Fitting a nanobody to a winged helix-turn-helix regulator

The site on this target, a winged helix-turn-helix transcriptional regulator from Bacteroidota, poses a mixed chemical problem. Its helices and strands set charged side chains among oily ones, next to a loop rich in proline. A binder has to cover the nonpolar surface without stranding the charges away from water.

The target sequence is: MAMIMEIIGGKWKPCLIHNIWHGHRRPSELQRLNPKASRRVLYQQLQELEEHGIIERVVYPVLPPKVEYFLTELGNSLLPVISVMDEWGAQYLSNPSKQPLLSKEV

The starting nanobody is: QVQLVESGGGLVQAGGSLRLSCAASGSTFSIYVMGWYRQAPGKERELVAAILDRGDSTYYADSVKGRFTISRDNAKNTVYLQMNSLKPEDTAVYYCAAYDYFTETLYWGQGTQVTVSS

Predicted starting complex, target first:
Amino acid sequence: MAMIMEIIGGKWKPCLIHNIWHGHRRPSELQRLNPKASRRVLYQQLQELEEHGIIERVVYPVLPPKVEYFLTELGNSLLPVISVMDEWGAQYLSNPSKQPLLSKEV
Amino acid sequence: QVQLVESGGGLVQAGGSLRLSCAASGSTFSIYVMGWYRQAPGKERELVAAILDRGDSTYYADSVKGRFTISRDNAKNTVYLQMNSLKPEDTAVYYCAAYDYFTETLYWGQGTQVTVSS
């Protein structure tokens, strides 16, 4: 558990992986899909995913420079894990006895 | 929003060197692609050099390759242009620019004059 949380632990990281899988690869697209995240936080979490080998950053030699993120083979192997997390979260939020403000105690 | 302040321009003899500096405001400097543009009288503004947010990739116009070097110091929120072997045709107003690829917005400094006499 602790090891996977070092890789995907971060409020936006599972969302970013999911967005990139669905073809949203430019930083501007990722920002629009995650409007509550600051640019600094998105930049940091994308960099962390890249450092763990989950995504690859590609820079195109155009003006202005174009940047895109792609899932690596390792990143694609995480998709089943992300899907289970998403399914559990959807079931949690559909339960009237569990409200978004009642976060886990730890 | 970023504010950019250039310095280091001036008059220099052909063959000489100048180092331009551009100080950026704000804690988000490290996410910008930084560049130097120049505009000679009666000409359009042209890109001279650019450096990515991490400093790992650079671009140079063909007319300045081998003579100019762009660098950045993210701890000081500063980008530099080292200009060596200056020629009269390098005479222009040099502008610092910052590109935020999250908002796709380009910000400009006010410019600094570089004059190269023969």
């Amino acid at each position: 558990m602790a090891m996977i949380m070092e890789i995907i632990g971060g409020k936006w990281k599972p969302c970013l992986i999911h967005n990139i899988w669905h073809g949203h690869r430019r930083p501007s697209e990722l920002q629009r899909l995650n409007p509550k995240a600051s640019r600094r936080v998105l930049y940091q979490q994308l960099q962390e995913l890249e450092e763990h080998g989950i995504i690859e950053r590609v820079v195109y030699p155009v003006l202005p420079p174009k940047v895109e993120y792609f899932l690596t083979e390792l990143g694609n192997s995480l998709l089943p894990v992300i899907s289970v997390m998403d399914e559990w979260g959807a079931q949690y939020l559909s339960n009237p006895s569990k409200q978004p403000l009642l976060s886990k105690e730890v | 929003q970023v504010q950019l302040v250039e310095s280091g321009g001036g008059l220099v003899q052909a063959g000489g060197s100048l180092r331009l500096s551009c100080a950026a405001s704000g804690s988000t400097f490290s996410i910008y692609v930084m560049g130097w543009y120049r505009q000679a009288p009666g000409k359009e503004r042209e890109l001279v050099a650019a450096i990515l947010d991490r400093g790992d990739s650079t671009y140079y116009a063909d007319s300045v390759k081998g003579r100019f070097t762009i660098s950045r110091d993210n701890a000081k929120n500063t980008v530099y242009l080292q200009m060596n072997s200056l020629k009269p045709e390098d005479t222009a107003v040099y502008y610092c620019a910052a590109y935020d690829y999250f908002t796709e917005t380009l910000y400009w400094g006010q410019g600094t004059q570089v004059t190269v006499s023969s």

Residues are numbered sequentially along each chain, not by an antibody scheme. Every structure and change in binding here is predicted, not measured. Each trial makes one mutation in the working design, the best nanobody so far.

We begin with aspartate 53 to glutamine, in the binder's CDR2 loop. The aspartate rests against the target's Tyr43, hydrogen-bonds to it and forms a salt bridge with Arg57. Which way does the predicted affinity move? Downward. Glutamine still touches Tyr43 but loses that hydrogen bond, and offers Arg57 only a neutral one. The site probably prefers a short acid that serves both partners.

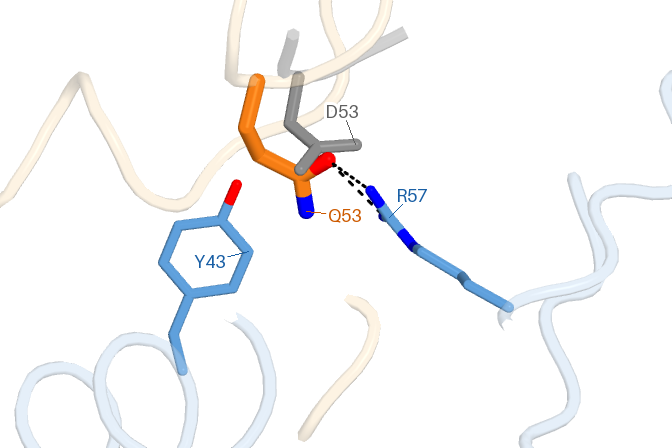
Aspartate 53 to glutamine beside the target's Tyr43 and Arg57, with the old side chain gray, the new one orange and target residues blue. In every panel, a dashed line is a polar contact in that particular model; only those that persist from model to model count as bonds in the text.

In CDR3, Tyr101 lies against the target's Pro27 and Val67, hydrogen-bonds to Arg57 and pairs its backbone with that of Ser28. Does tyrosine 101 to methionine gain or lose predicted affinity? It gains, and joins the working design. Methionine keeps the nonpolar contacts and backbone bond but gives up the bond to Arg57, while the binder's Tyr99 leaves Pro64. These contacts do not explain the gain, though a flexible chain may fit more easily than a ring.

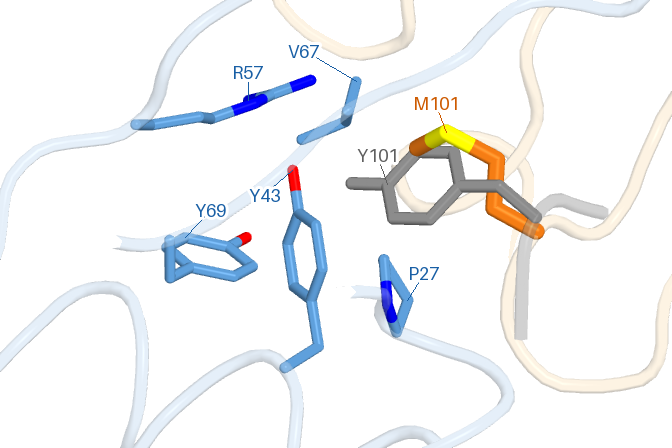
Tyrosine 101 to methionine, with the target's Pro27, Tyr43, Arg57, Val67 and Tyr69.

Asp56 in CDR2 only grazes the target's Arg57 and Val59. Is the target predicted to be bound less tightly after aspartate 56 to lysine? Yes, less tightly. Lysine finds no lasting contact. Even at the edge of the interface, a positive charge is probably unwelcome near an arginine.

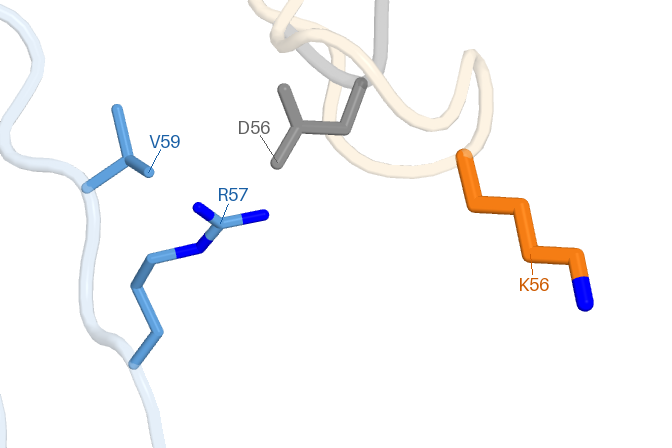
Aspartate 56 to lysine, near the target's Arg57 and Val59.

Tyr99 in CDR3 leans on the target's Pro65. If we change tyrosine 99 to valine, does the modelled binder hold on any differently? Yes, its grip weakens. Valine makes no consistent contact with the target. Aromatic faces stack well against proline rings, and this short side chain seems unable to reach.

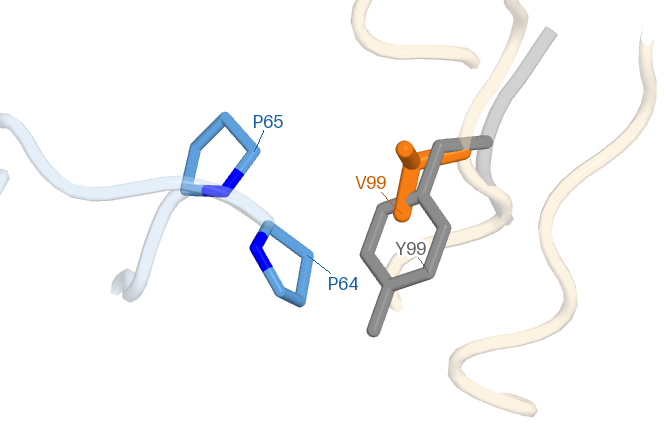
Tyrosine 99 to valine, near the target's Pro64 and Pro65.

Leu52 in CDR2 touches the target's Val59. Does leucine 52 to phenylalanine outperform the working design in predicted binding? It does, and we keep it. The ring reaches Pro65 and Val67 as well as Val59, and the binder's Asp56 now forms a salt bridge with Arg57. The larger side chain appears to fill a nonpolar patch that leucine only partly covers.

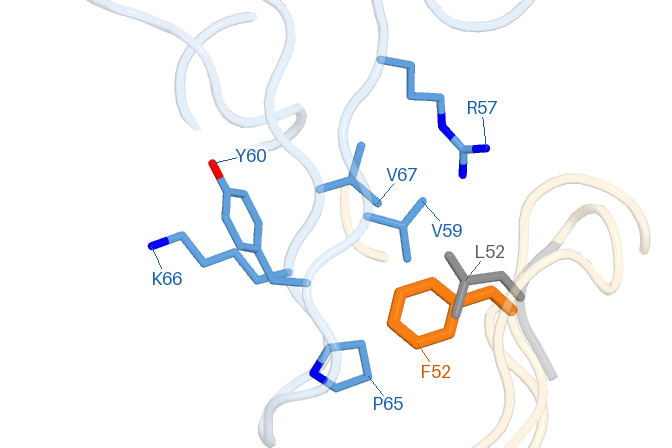
Leucine 52 to phenylalanine, with the target's Arg57, Val59, Tyr60, Pro65, Lys66 and Val67.

Arg54 in CDR2 forms a salt bridge with the target's Glu50, but also lies against the like-charged Arg57. Where does the computed affinity go with arginine 54 to histidine? Sharply down. Histidine touches Gln47 and Arg57, but the salt bridge is gone. Other contacts shift too, with the binder's Ser30 losing its bond to Tyr43 and Phe102 leaving Leu42. Pairing with Glu50 seems to outweigh any repulsion from Arg57.

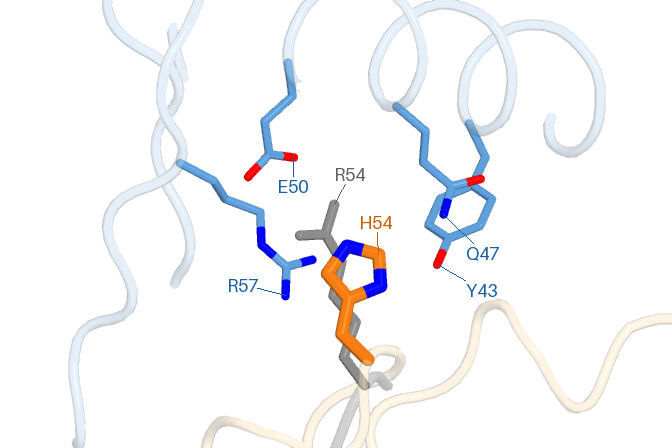
Arginine 54 to histidine, with the target's Tyr43, Gln47, Glu50 and Arg57.

Asp100 in CDR3 makes a salt bridge with the target's Arg39. Would you expect aspartate 100 to asparagine to gain or lose affinity? It is predicted to lose. Asparagine hardly meets Arg39. Since the two side chains are nearly the same shape, the missing charge is the likely cause.

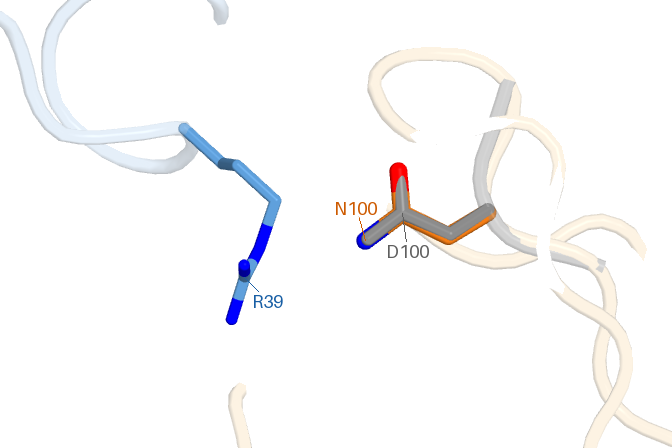
Aspartate 100 to asparagine, beside the target's Arg39.

Thr103, also in CDR3, rests against that same Arg39. Does threonine 103 to valine loosen the predicted binding? No, it is about equally tight, and threonine stays. Valine only brushes the arginine, which suggests that neither the hydroxyl nor this close contact contributes much.

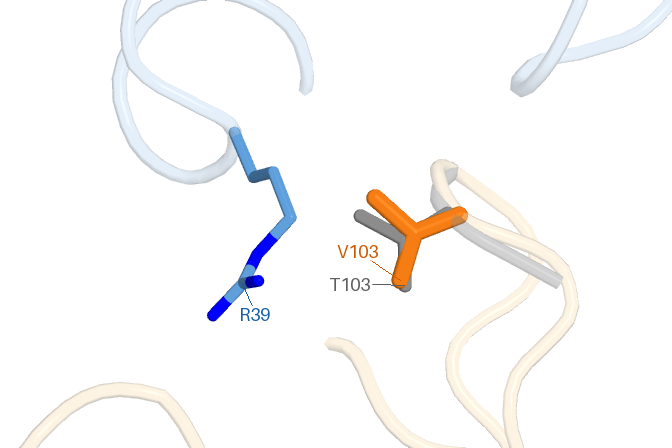
Threonine 103 to valine, beside the target's Arg39.

The binder's Phe52 covers the target's Val59, Pro65 and Val67. Does phenylalanine 52 to asparagine alter the modelled hold? Yes, it is far weaker. Asparagine just skims Arg57 and Val59, and the binder's Asp56 loses its salt bridge. A small polar amide probably leaves the oily patch uncovered.

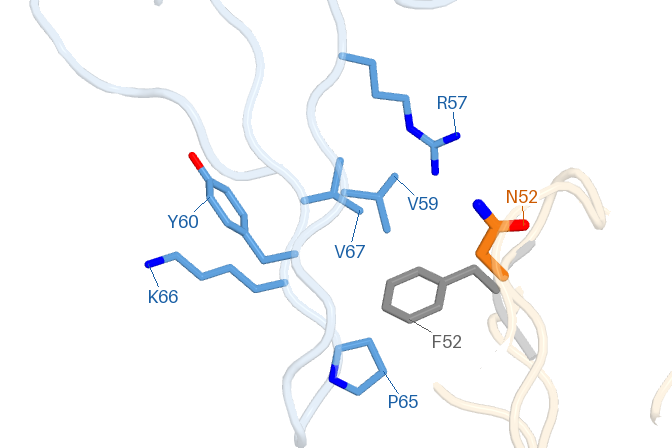
Phenylalanine 52 to asparagine, with the target's Arg57, Val59, Tyr60, Pro65, Lys66 and Val67.

Aspartate 53 to glutamine comes up again, now with Met101 and Phe52 in place. The aspartate still engages the target's Tyr43 and Arg57. Does the variant beat the working design in predicted binding this time? No, it falls short. Glutamine again drops the hydrogen bond to Tyr43 and reduces the salt bridge to a hydrogen bond. The binder's Ser30 and Thr103 also lose their contacts. The preference for aspartate thus appears in both settings.

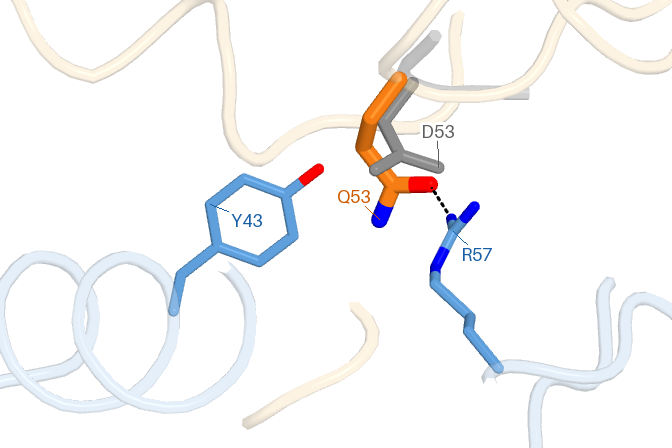
Aspartate 53 to glutamine in the updated design, beside the target's Tyr43 and Arg57.

Tyr59 in the binder's CDR2 touches Leu63 in the target's proline-rich loop. Which direction does predicted affinity take with tyrosine 59 to leucine? Upward, so the leucine is carried forward. It meets Pro61 and Val62 as well as Leu63. A compact, branched side chain probably nestles into this nonpolar loop better than a long ring with a polar tip.

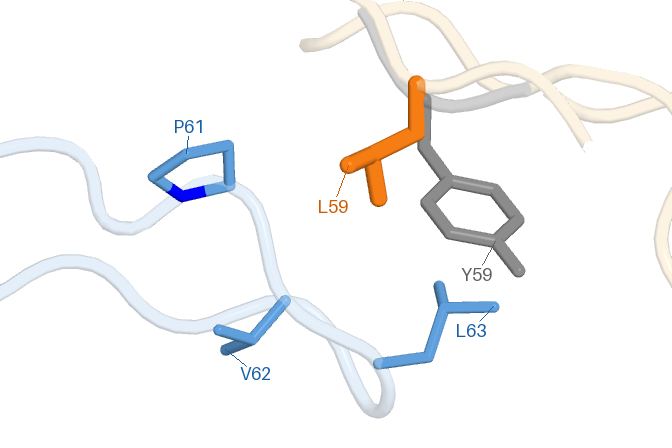
Tyrosine 59 to leucine, with the target's Pro61, Val62 and Leu63.

The binder's Arg54 still pairs with the target's Glu50 and lies alongside Arg57. Is arginine 54 to methionine a gain or a loss in computed affinity? A loss. Like histidine, methionine touches Gln47 and Arg57 without bridging to Glu50, and the binder's Phe102 again leaves Leu42. A long, flexible chain apparently cannot stand in for the charge.

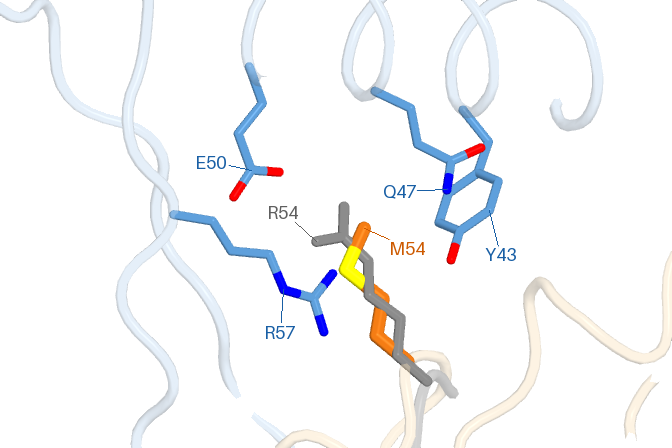
Arginine 54 to methionine, with the target's Tyr43, Gln47, Glu50 and Arg57.

Phe102 in CDR3 sits among the target's Pro27, Gln31, Arg39, Leu42, Tyr43 and Leu46. Will the modelled binding slacken with phenylalanine 102 to tyrosine? No, it stays about the same, and phenylalanine remains. Tyrosine touches the same residues, so the pocket seems to accept a hydroxyl without rewarding it.

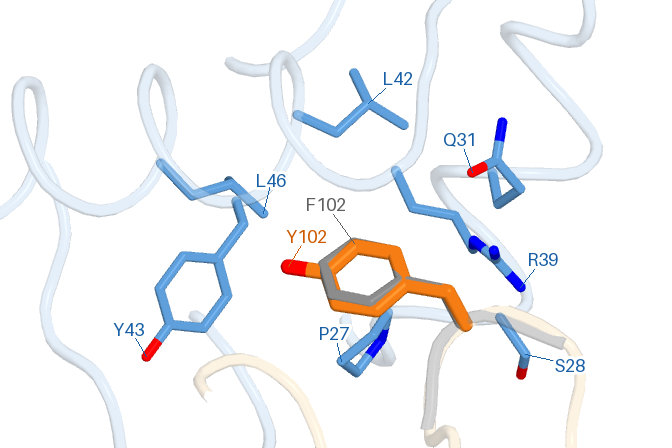
Phenylalanine 102 to tyrosine, with the target's Pro27, Ser28, Gln31, Arg39, Leu42, Tyr43 and Leu46.

Now take phenylalanine 52 to valine, replacing the ring that spans the target's Val59, Pro65 and Val67. Is the binder expected to hold on any differently? Yes, much more weakly. Valine reaches only Val59, while the binder's Asp56 loses its salt bridge and Met101 leaves Pro65. Being nonpolar is apparently not enough here.

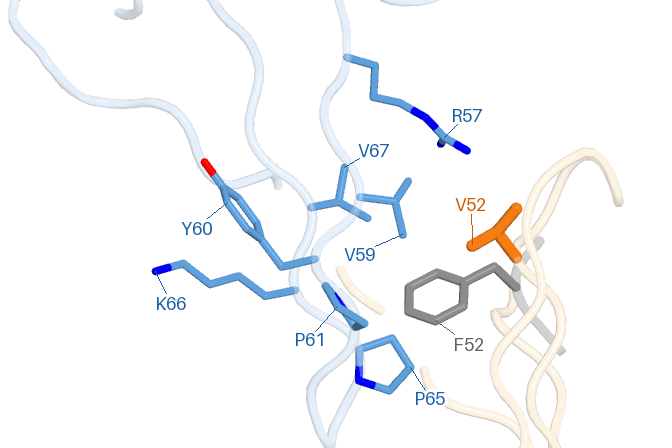
Phenylalanine 52 to valine, with the target's Arg57, Val59, Tyr60, Pro61, Pro65, Lys66 and Val67.

Phenylalanine 52 to leucine puts the starting residue back in place of that ring on the target's Val59, Pro65 and Val67. Does it outdo the working design in predicted binding? No, it falls far behind. Leucine contacts only Val59, and the binder's Leu59 and Met101 slip off Val62 and Pro65 respectively. Asp56 keeps its salt bridge this time, so the better shared explanation at position 52 is that smaller side chains cannot span the patch.

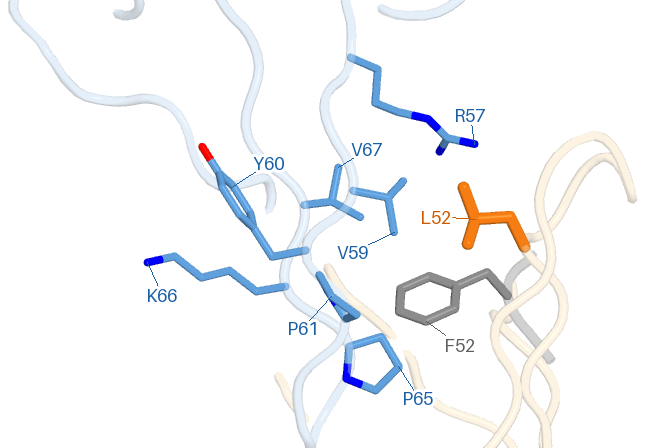
Phenylalanine 52 to leucine, with the target's Arg57, Val59, Tyr60, Pro61, Pro65, Lys66 and Val67.

Ser30 in CDR1 makes a backbone hydrogen bond to the target's Tyr43. Which way does the predicted affinity shift with serine 30 to arginine? It stays about where it was, and serine is retained. Arginine lies against Tyr43 in place of the hydrogen bond, perhaps an even trade.

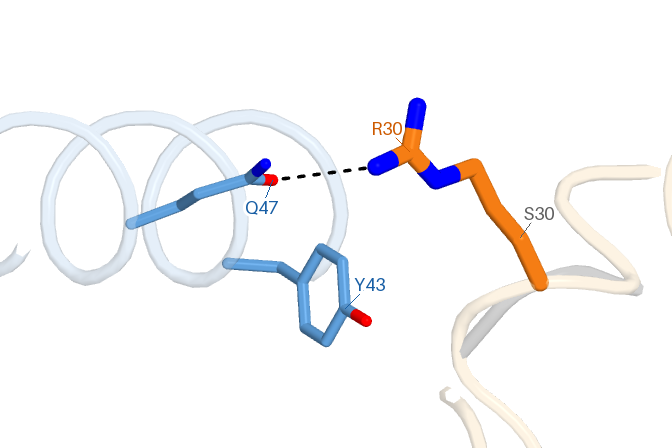
Serine 30 to arginine, near the target's Tyr43 and Gln47.

The best design carries tyrosine 101 to methionine, leucine 52 to phenylalanine and tyrosine 59 to leucine. It is predicted to bind far better than the starting nanobody, and its interface is modelled with confidence.

Its sequence is: QVQLVESGGGLVQAGGSLRLSCAASGSTFSIYVMGWYRQAPGKERELVAAIFDRGDSTLYADSVKGRFTISRDNAKNTVYLQMNSLKPEDTAVYYCAAYDMFTETLYWGQGTQVTVSS

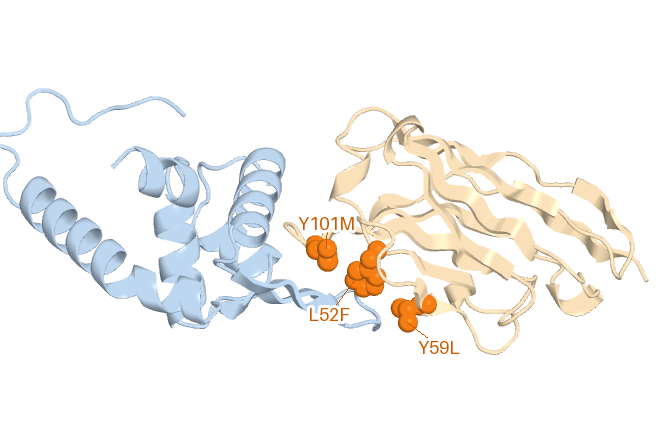
The whole final complex, with the target pale blue, the binder pale orange and the side chains that differ from the start as orange spheres.

The predictions favor a binder that fits the target's nonpolar patches closely. That means phenylalanine at binder position 52 to span Val59, Pro65 and Val67, leucine at 59 against Pro61 to Leu63, methionine at 101 beside Pro27 and Val67, and tyrosine at 99 on Pro65. At 102, either phenylalanine or tyrosine suits the pocket around Leu42, Tyr43 and Leu46.

They also favor matched charges: the binder's Asp53 and Asp56 facing Arg57, its Arg54 facing Glu50, and its Asp100 facing Arg39. Positions 30 and 103 tolerate the one substitution tried at each. The changes to avoid are shrinking the side chain at 52 or 99, removing the charge at 53, 54 or 100, and placing a positive charge at 56.